Designing a minibinder against a Staphylococcus aureus sortase domain

The chemical problem at this site is that exposed strand backbone, which needs hydrogen-bond partners, runs beside greasy side chains and a scattering of charges. A binder has to satisfy polar groups and cover hydrophobic ones within the same small area. The target is a sortase domain-containing protein from Staphylococcus aureus. All structures and binding effects here are predicted by a model, and none is an experimental finding.

Target sequence: MCIRDSHNTILYGHHVGDNTMFDVLEDYLKQSFYEKHKIIEFDNKYGKYQLQVFSAYKTTTKDNYIRTDFENDQDYQQFLDETKRKSVINSDVNVTVKDKIMTLSTCEDAYSETTKRIVVVAKIIKVS

Starting binder: SLEELLRRFRDRGGAVFYAERDGRRYIFFLFPGDGGRPRLYAVQQEEDENEEEFEARAARLLERLLQ

Structure prediction before any mutation:
């Protein structure tokens, strides 16, 4: 995965057995949990990164299209504004069109239109 | 097996995510952090790696992380 090639890198959750492994995503919907877990350390073979969480929201619509490509800065800014607006947690993380983000989502698979989907979005910072 | 390791990981509060881009698969392990910050690890399928080799390498990483 190349973080440099996409404004928004999307990760979809994986089920183990009949239970979801998404309790941590649901926890981010709580302000008190968010306040203690604002930063996720992210290490890969290319470097060390920090993910600064700025949005956590829930949706019940079948329309779960999450964009990864944008025509221009204005298009991306509108997406960022909408992402912040959907959030049920308050965040002081500053995100601009020059930033890349990562989206952690519950499963991508299609359910009924009322299937719950939890989304957590973070700004990506390279620290070394 | 990877499935058994994933169950142990879940029991410790961990989460697993996947992504696919340009025909390559990725597995991510999110550790919730016990007194520290949560940590996310990524395993990228390599160009000449089949699914069995990829899963084996991801399982070895997860096993090391679970200690």
């Amino acid at each position: 995965m190349c973080i440099r090639d996409s404004h928004n890198t999307i990760l979809y959750g994986h089920h183990v057995g009949d239970n979801t492994m998404f309790d941590v995503l649901e926890d981010y919907l709580k302000q008190s949990f968010y306040e203690k877990h604002k930063i996720i350390e992210f290490d890969n073979k290319y470097g060390k990164y920090q993910l600064q969480v700025f949005s956590a929201y829930k949706t019940t619509t079948k329309d779960n299209y999450i964009r990864t490509d944008f025509e221009n800065d204005q298009d991306y800014q509108q997406f960022l504004d909408e992402t912040k607006r959907k959030s049920v947690i308050n965040s002081d993380v500053n995100v601009t069109v020059k930033d890349k983000i990562m989206t952690l989502s519950t499963c991508e698979d299609a359910y009924s239109e009322t299937t719950k989907r939890i989304v957590v979005v973070a700004k990506i910072i390279k620290v070394s | 097996s990877l499935e058994e390791l994933l169950r142990r990981f879940r029991d410790r509060g961990g989460a697993v995510f996947y992504a696919e881009r340009d025909g390559r698969r990725y597995i991510f392990f999110l550790f919730p952090g016990d007194g520290g910050r949560p940590r996310l690890y990524a395993v990228q399928q390599e160009e000449d790696e089949n699914e069995e080799e990829f899963e084996a390498r991801a399982a070895r990483l997860l096993e090391r992380l679970l200690q």

The 67-residue binder pairs its first strand with target Y12 and H14, and its third with target E41 and D43. Each mutant is compared with the parent sequence, meaning the best design so far. Mutations are always in the binder, and target residues are labelled as such.

The first mutant combines Y18→N and Y26→F. Y18 bonds to target Y12 through its backbone and leans on target H14, while Y26 touches target M1. The pair is predicted to weaken binding greatly. F26 keeps that contact and adds target C2, but N18 retains only the backbone bond. Losing the side-chain contact with the histidine is a plausible cause.

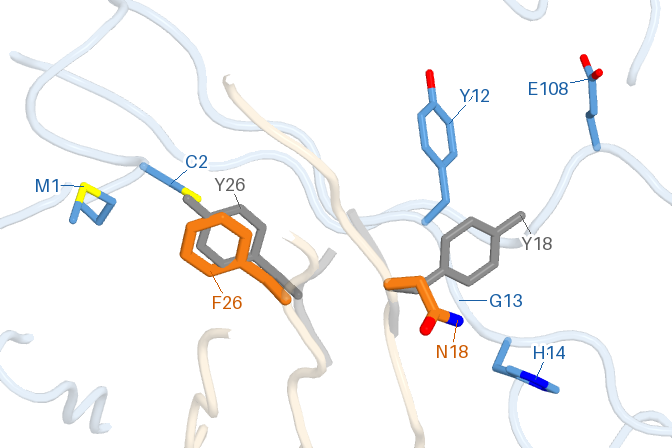
Y18→N and Y26→F near target M1, C2, Y12 and H14, with old side chains gray, new ones orange and target residues blue. Each close-up shows one of several predicted models, with close polar atoms joined by dashes; some don't hold up in repeat predictions, and the text doesn't count them.

Next come L6→V and R39→Y. L6 rests against target V16, and R39 lies along target E41 while forming a salt bridge with target D43. The modelled interaction gets much weaker. The shorter valine has no steady contact, tyrosine cannot make the salt bridge, and binder V16 loses its backbone bond to target H14. Either mutation could be responsible.

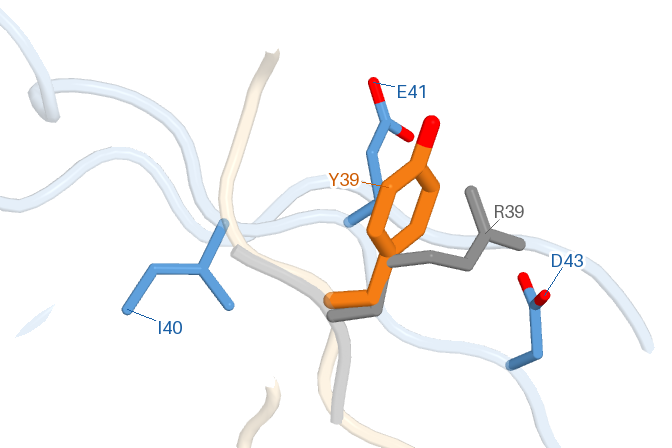
R39→Y beside target I40, E41 and D43.

Y18→W, Y26→L and P38→M alter the residues touching target H14, M1, and the H37/I40 pair, respectively. Predicted binding is essentially unchanged. W18 adds side-chain contact with target Y12, L26 keeps its partner, and M38 extends to target V24 and F33. The extra contacts bring no net gain, so the parent sequence stays.

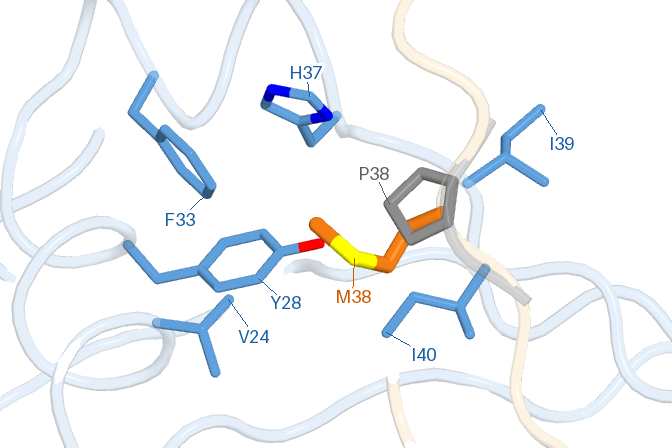
P38→M among target V24, Y28, F33, H37 and I40.

Y26→E and A42→G remove a ring that touches target M1 and a methyl group that touches target F42. Together they are predicted to strengthen binding. E26 forms a salt bridge with target R4, and G42 makes a backbone bond to target D43, which binder Y41 now also touches. Charge pairing and closer strand pairing may both contribute. This becomes the parent sequence.

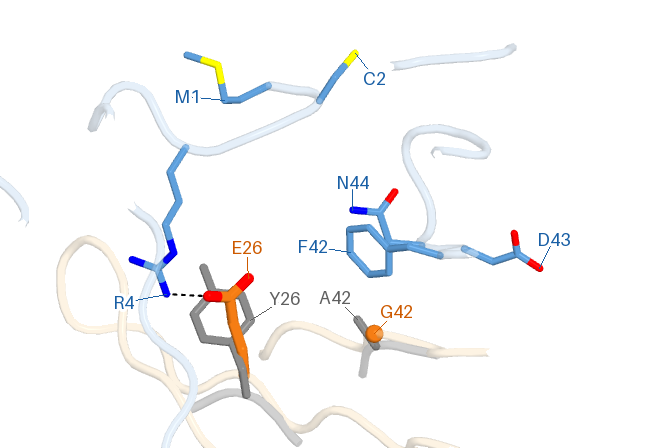
A42→G and Y26→E near target M1, R4, F42 and D43.

Then there is F17→Y with L40→F. F17 nestles among target L11, Y12, G13, L25 and L104, while L40 bonds to the backbone of target E41 and D43 and touches target F42. Modelled binding falls sharply, and the binder cannot be placed reliably. A hydroxyl in a greasy pocket or extra bulk at the paired strand might explain it, but there are no dependable contacts to check.

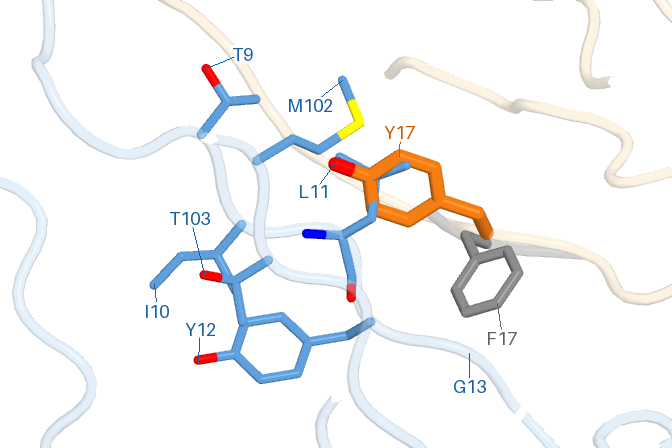
F17→Y laid onto the parent's pose, near target L11, Y12, G13 and M102.

A19→M and G42→R enlarge two small residues. A19 only grazes target R4 and I10, and G42 holds the backbone bond to target D43. The predicted interaction is far weaker. The binder adopts another pose, with M19 against target I40 and R42 paired with target D23, which suggests the original arrangement cannot accommodate one or both long side chains.

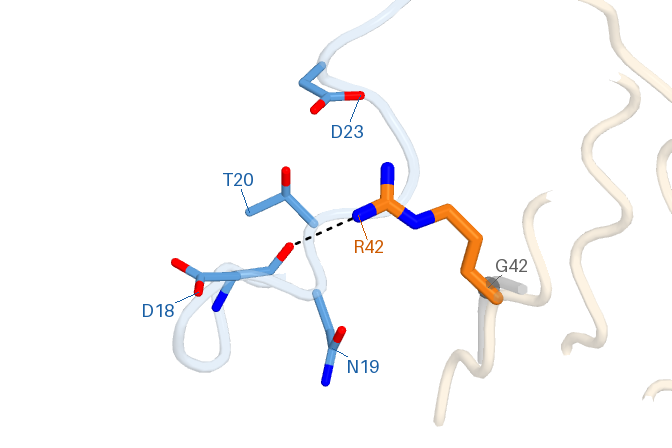
G42→R near target D18, N19, T20 and D23, with the old binder laid onto the new pose.

With Y18→V and P38→R, the residues replaced lie against target H14 and target H37 and I40, respectively. The model sees about the same binding. Both newcomers keep those contacts and their backbone bonds. Position 18 apparently need not be aromatic, and arginine's aliphatic stem may stand in for proline.

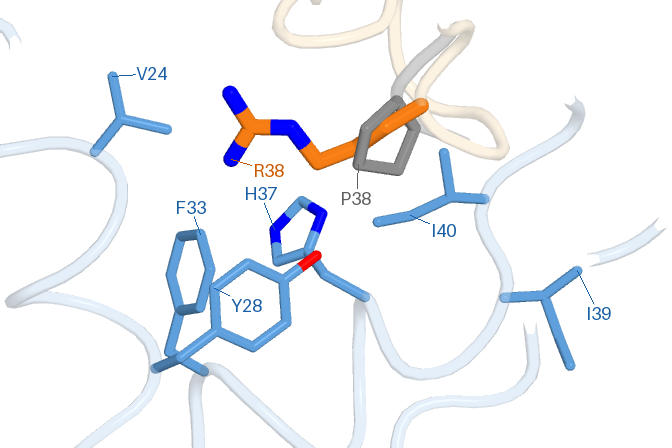
P38→R beside target F33, H37 and I40.

G36→I replaces a glycine that just brushes target H37, and comes with L40→F at the leucine beside target F42. Binding is predicted to weaken drastically, with no trustworthy placement of the binder. Both mutants carrying F40 behave this way, which casts suspicion on the ring, although it is never tested alone.

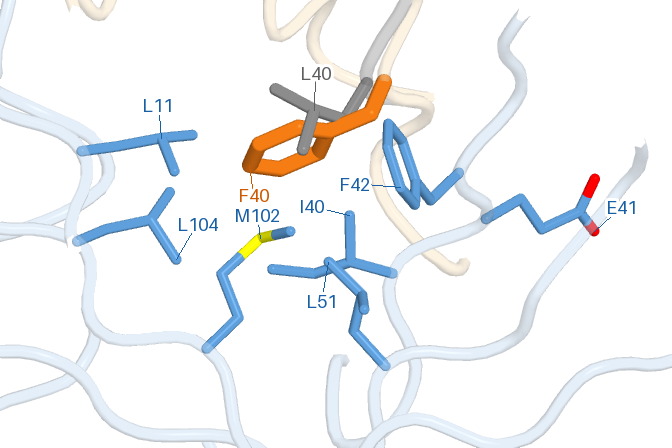
L40→F laid onto the parent's pose, near target L11, F42, L51 and L104.

G14→Y, E26→Y and R37→K arrive together. G14 is in slight contact with target M21, E26 pairs with target R4, and R37 lies across target I39 and E41, forming a salt bridge with the latter. The modelled interaction gets considerably weaker. Y14 reaches target V24 and Y26 returns to target M1, but both salt bridges disappear. That may matter, as may putting a bulky residue in place of a loop glycine.

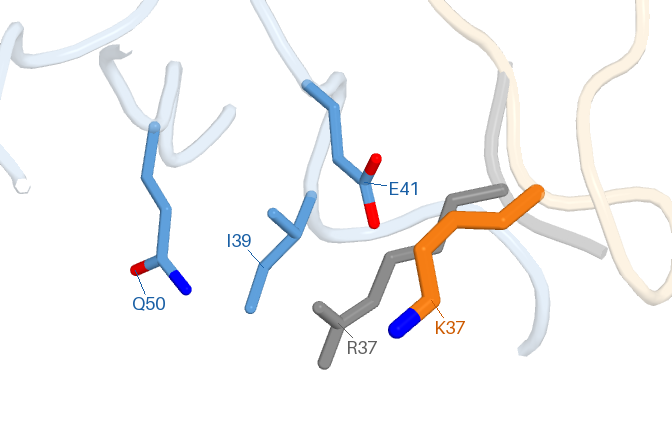
R37→K near target I39, E41 and Q50.

A15→Y and L40→W put large rings where alanine touches target M21 and leucine touches target F42. The prediction is a large loss of binding. In a different pose, Y15 meets target F42 and N44, while W40 sits by target G13 and M21 and bonds to the target Y12 backbone. Again, an aromatic residue at 40 accompanies loss of the original strand pairing, possibly through crowding.

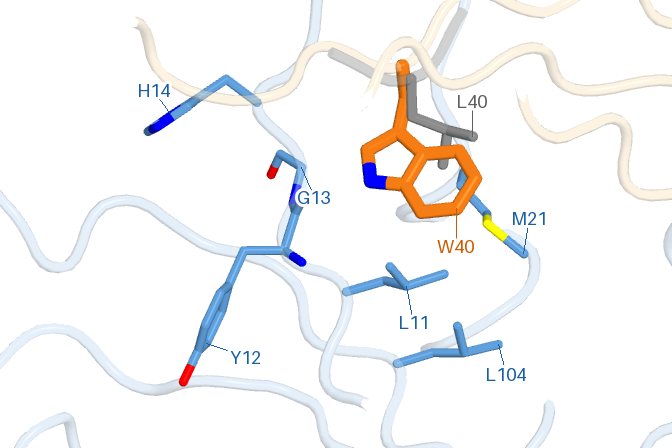
L40→W near target Y12, G13 and M21, with the old binder laid onto the new pose.

F9→I and A19→V change residues that only skim the surface, at target M21 and at target R4 and I10. Modelled binding holds level. I9 has no steady partner and V19 still grazes target I10, as fits conservative changes at the margin of an interface.

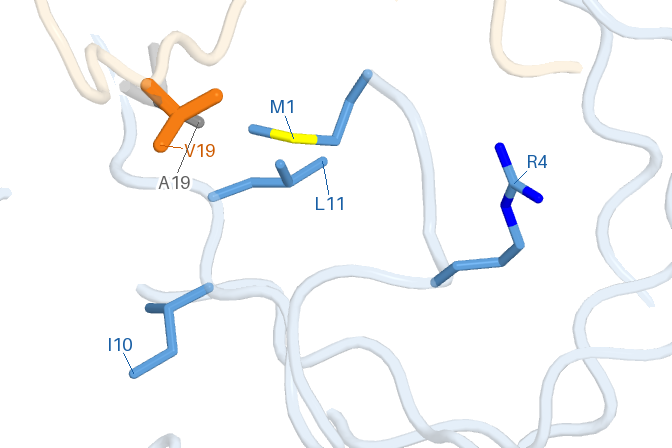
A19→V near target R4, I10 and L11.

F17→I, E20→W and E46→D affect the ring beside target L11 and L25, a glutamate glancing off target R4, and another paired with target K45. They are predicted to weaken binding severely. The pose changes, leaving I17 against target F42, W20 loosely near target V24, F33 and H37, and D46 without a partner. Isoleucine may fill the original pocket too poorly to anchor the strand, though the other mutations could share the blame.

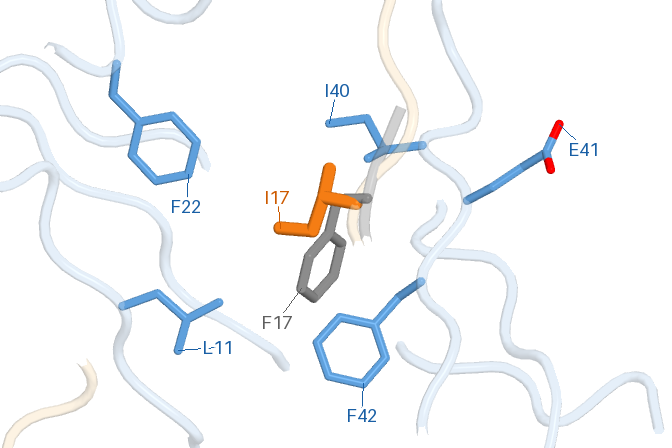
F17→I near target L11, F22 and F42, with the old binder laid onto the new pose.

Now take L6→M, R10→Q and Q44→E. In the current parent, L6 only brushes target M21, R10 bonds to the target V16 backbone and touches target N19 and M21, and Q44 grazes target K45 and Y46. The modelled interaction gets stronger. M6 reaches target V16, Q10 bonds to the backbone of target H14 and V16, and E44 hydrogen-bonds to target Y46. An amide can both donate and accept hydrogen bonds, which may suit that loop. All three mutations are carried forward.

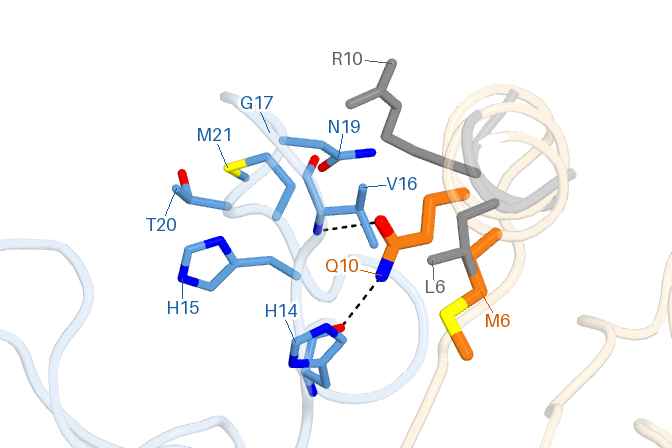
R10→Q and L6→M beside target H14, V16, N19 and M21.

D11→E changes a residue with no steady contact, Y18→S removes the ring from target H14, and R37→E reverses the charge paired with target E41. Predicted binding hardly moves, and the parent stays. S18 hydrogen-bonds to the histidine, perhaps compensating for the ring. E37 still touches target I39 and E41, so the salt bridge from position 37 looks dispensable.

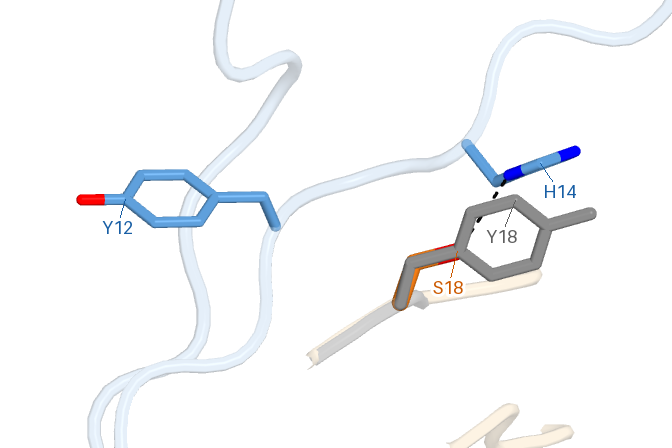
Y18→S beside target Y12 and H14.

Y18→H, P32→L and P38→M replace the tyrosine on target H14, a proline skimming target V24, and the proline against target H37 and I40. This mutant is predicted to strengthen binding and becomes the parent sequence. H18 touches target Y12 and H14, L32 meets target H37, and M38 spreads across target V24, Y28, F33, H37 and I40. Binder L30 also reaches target I40. Fuller hydrophobic coverage is a likely reason, but M38 appeared earlier without a net gain, so the combination gets the credit.

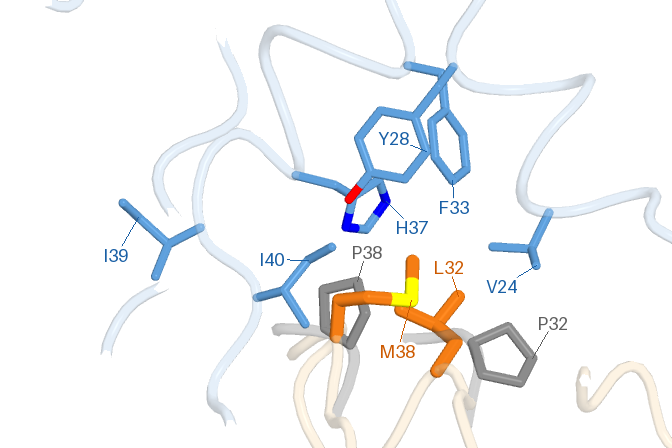
P38→M and P32→L around target V24, Y28, F33, H37 and I40.

In A15→R, V16→A and F28→V, the old residues are an alanine grazing target V24, a valine backbone-bonded to target H14, and a ring against target L11 and F42. The modelled interaction gets far weaker. R15 pairs with target D23, but A16 loses the backbone bond, V28 no longer reaches target F42, and E26 parts from target R4. The new salt bridge seemingly cannot offset a generally looser fit.

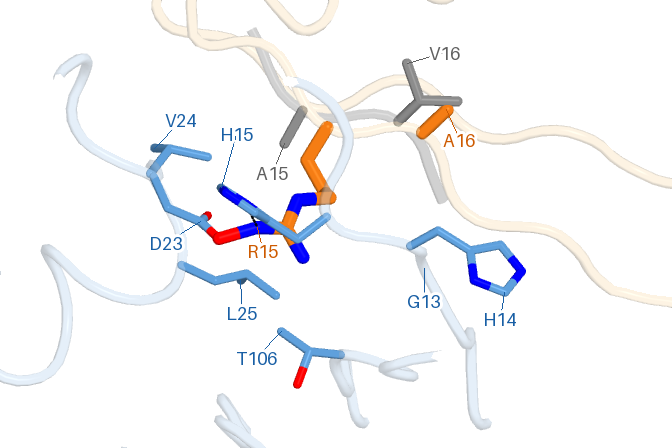
A15→R and V16→A near target G13, H14, D23 and V24.

Q10→M, E26→F and M38→L replace the amide bonded to target H14, the partner of target R4, and the methionine in the patch around target F33. No real change in binding is predicted. M10 touches target V16 and M21, F26 touches target M1, and L38 keeps the patch apart from target V24. Hydrophobic contact may be making up for lost polar bonds.

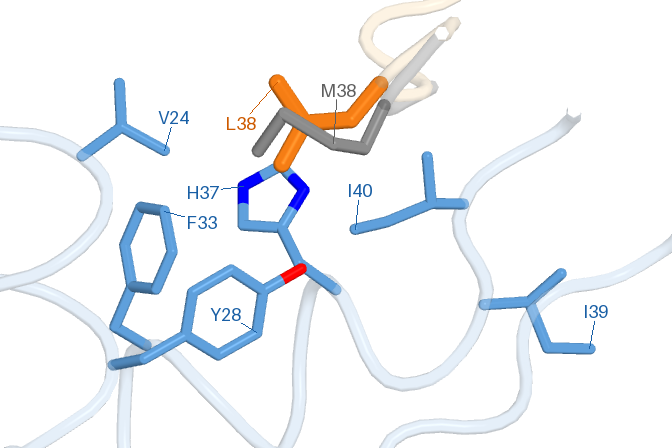
M38→L among target V24, Y28, F33, H37 and I40.

V16→A, L32→I and Y41→I alter residues resting on target H14, H37 and D43, respectively. Modelled binding stays comparable to the parent's. I32 keeps its contact, I41 only grazes its partner, and this time A16 preserves the backbone bond. That suggests the bond matters more than the valine, and that V16→A alone does not explain the earlier loss.

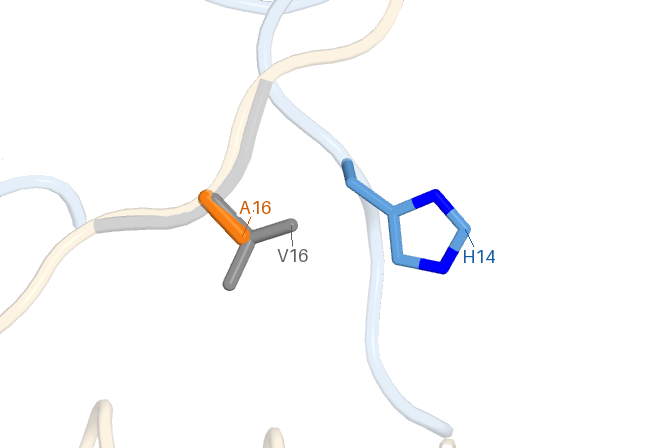
V16→A beside target H14.

The best design is therefore the parent established by Y18→H, P32→L and P38→M, which also carries Y26→E, A42→G, L6→M, R10→Q and Q44→E. It is predicted to bind far more strongly than the starting binder, and its interface is modelled with confidence.

Final binder: SLEELMRRFQDRGGAVFHAERDGRREIFFLFLGDGGRMRLYGVEQEEDENEEEFEARAARLLERLLQ

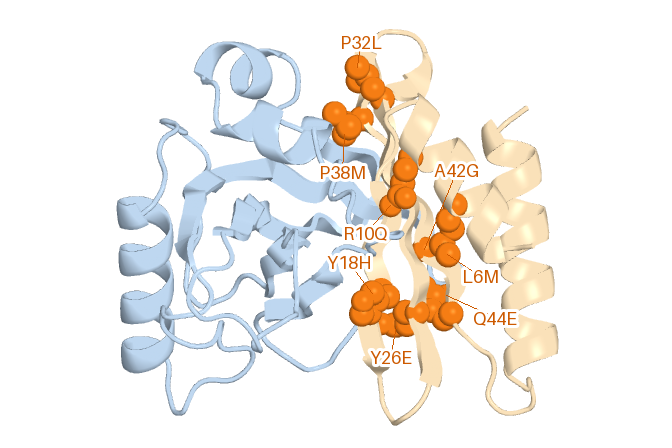
The final complex, with the target pale blue, the binder pale orange and side chains that differ from the start as orange spheres.

For this target, the predictions favor backbone pairing on both sides of a hydrophobic centre. Binder positions 16 and 18 pair with target H14 and Y12, and positions 38, 40 and 42 with target E41 and D43. Between them, keep F17 in the pocket by target L11, L25 and L104, with F28 and L40 against target F42. Position 42 does well as glycine. Position 18 accepts varied side chains that stay in contact with target H14, and methionine or leucine at 38, supported by L30 and an aliphatic residue at 32, covers the patch around target F33, H37 and I40.

At the rim, the predictions favor Q10 by the target H14 loop, E26 by target R4 and E44 by target Y46, though hydrophobic replacements at 10 and 26 can break even. Be wary of aromatic residues at 40, replacements for F17, bulk at 14, 15 or 42, and new contacts that come at the expense of strand pairing. Since every mutant carries several mutations, these single-position preferences remain inferences.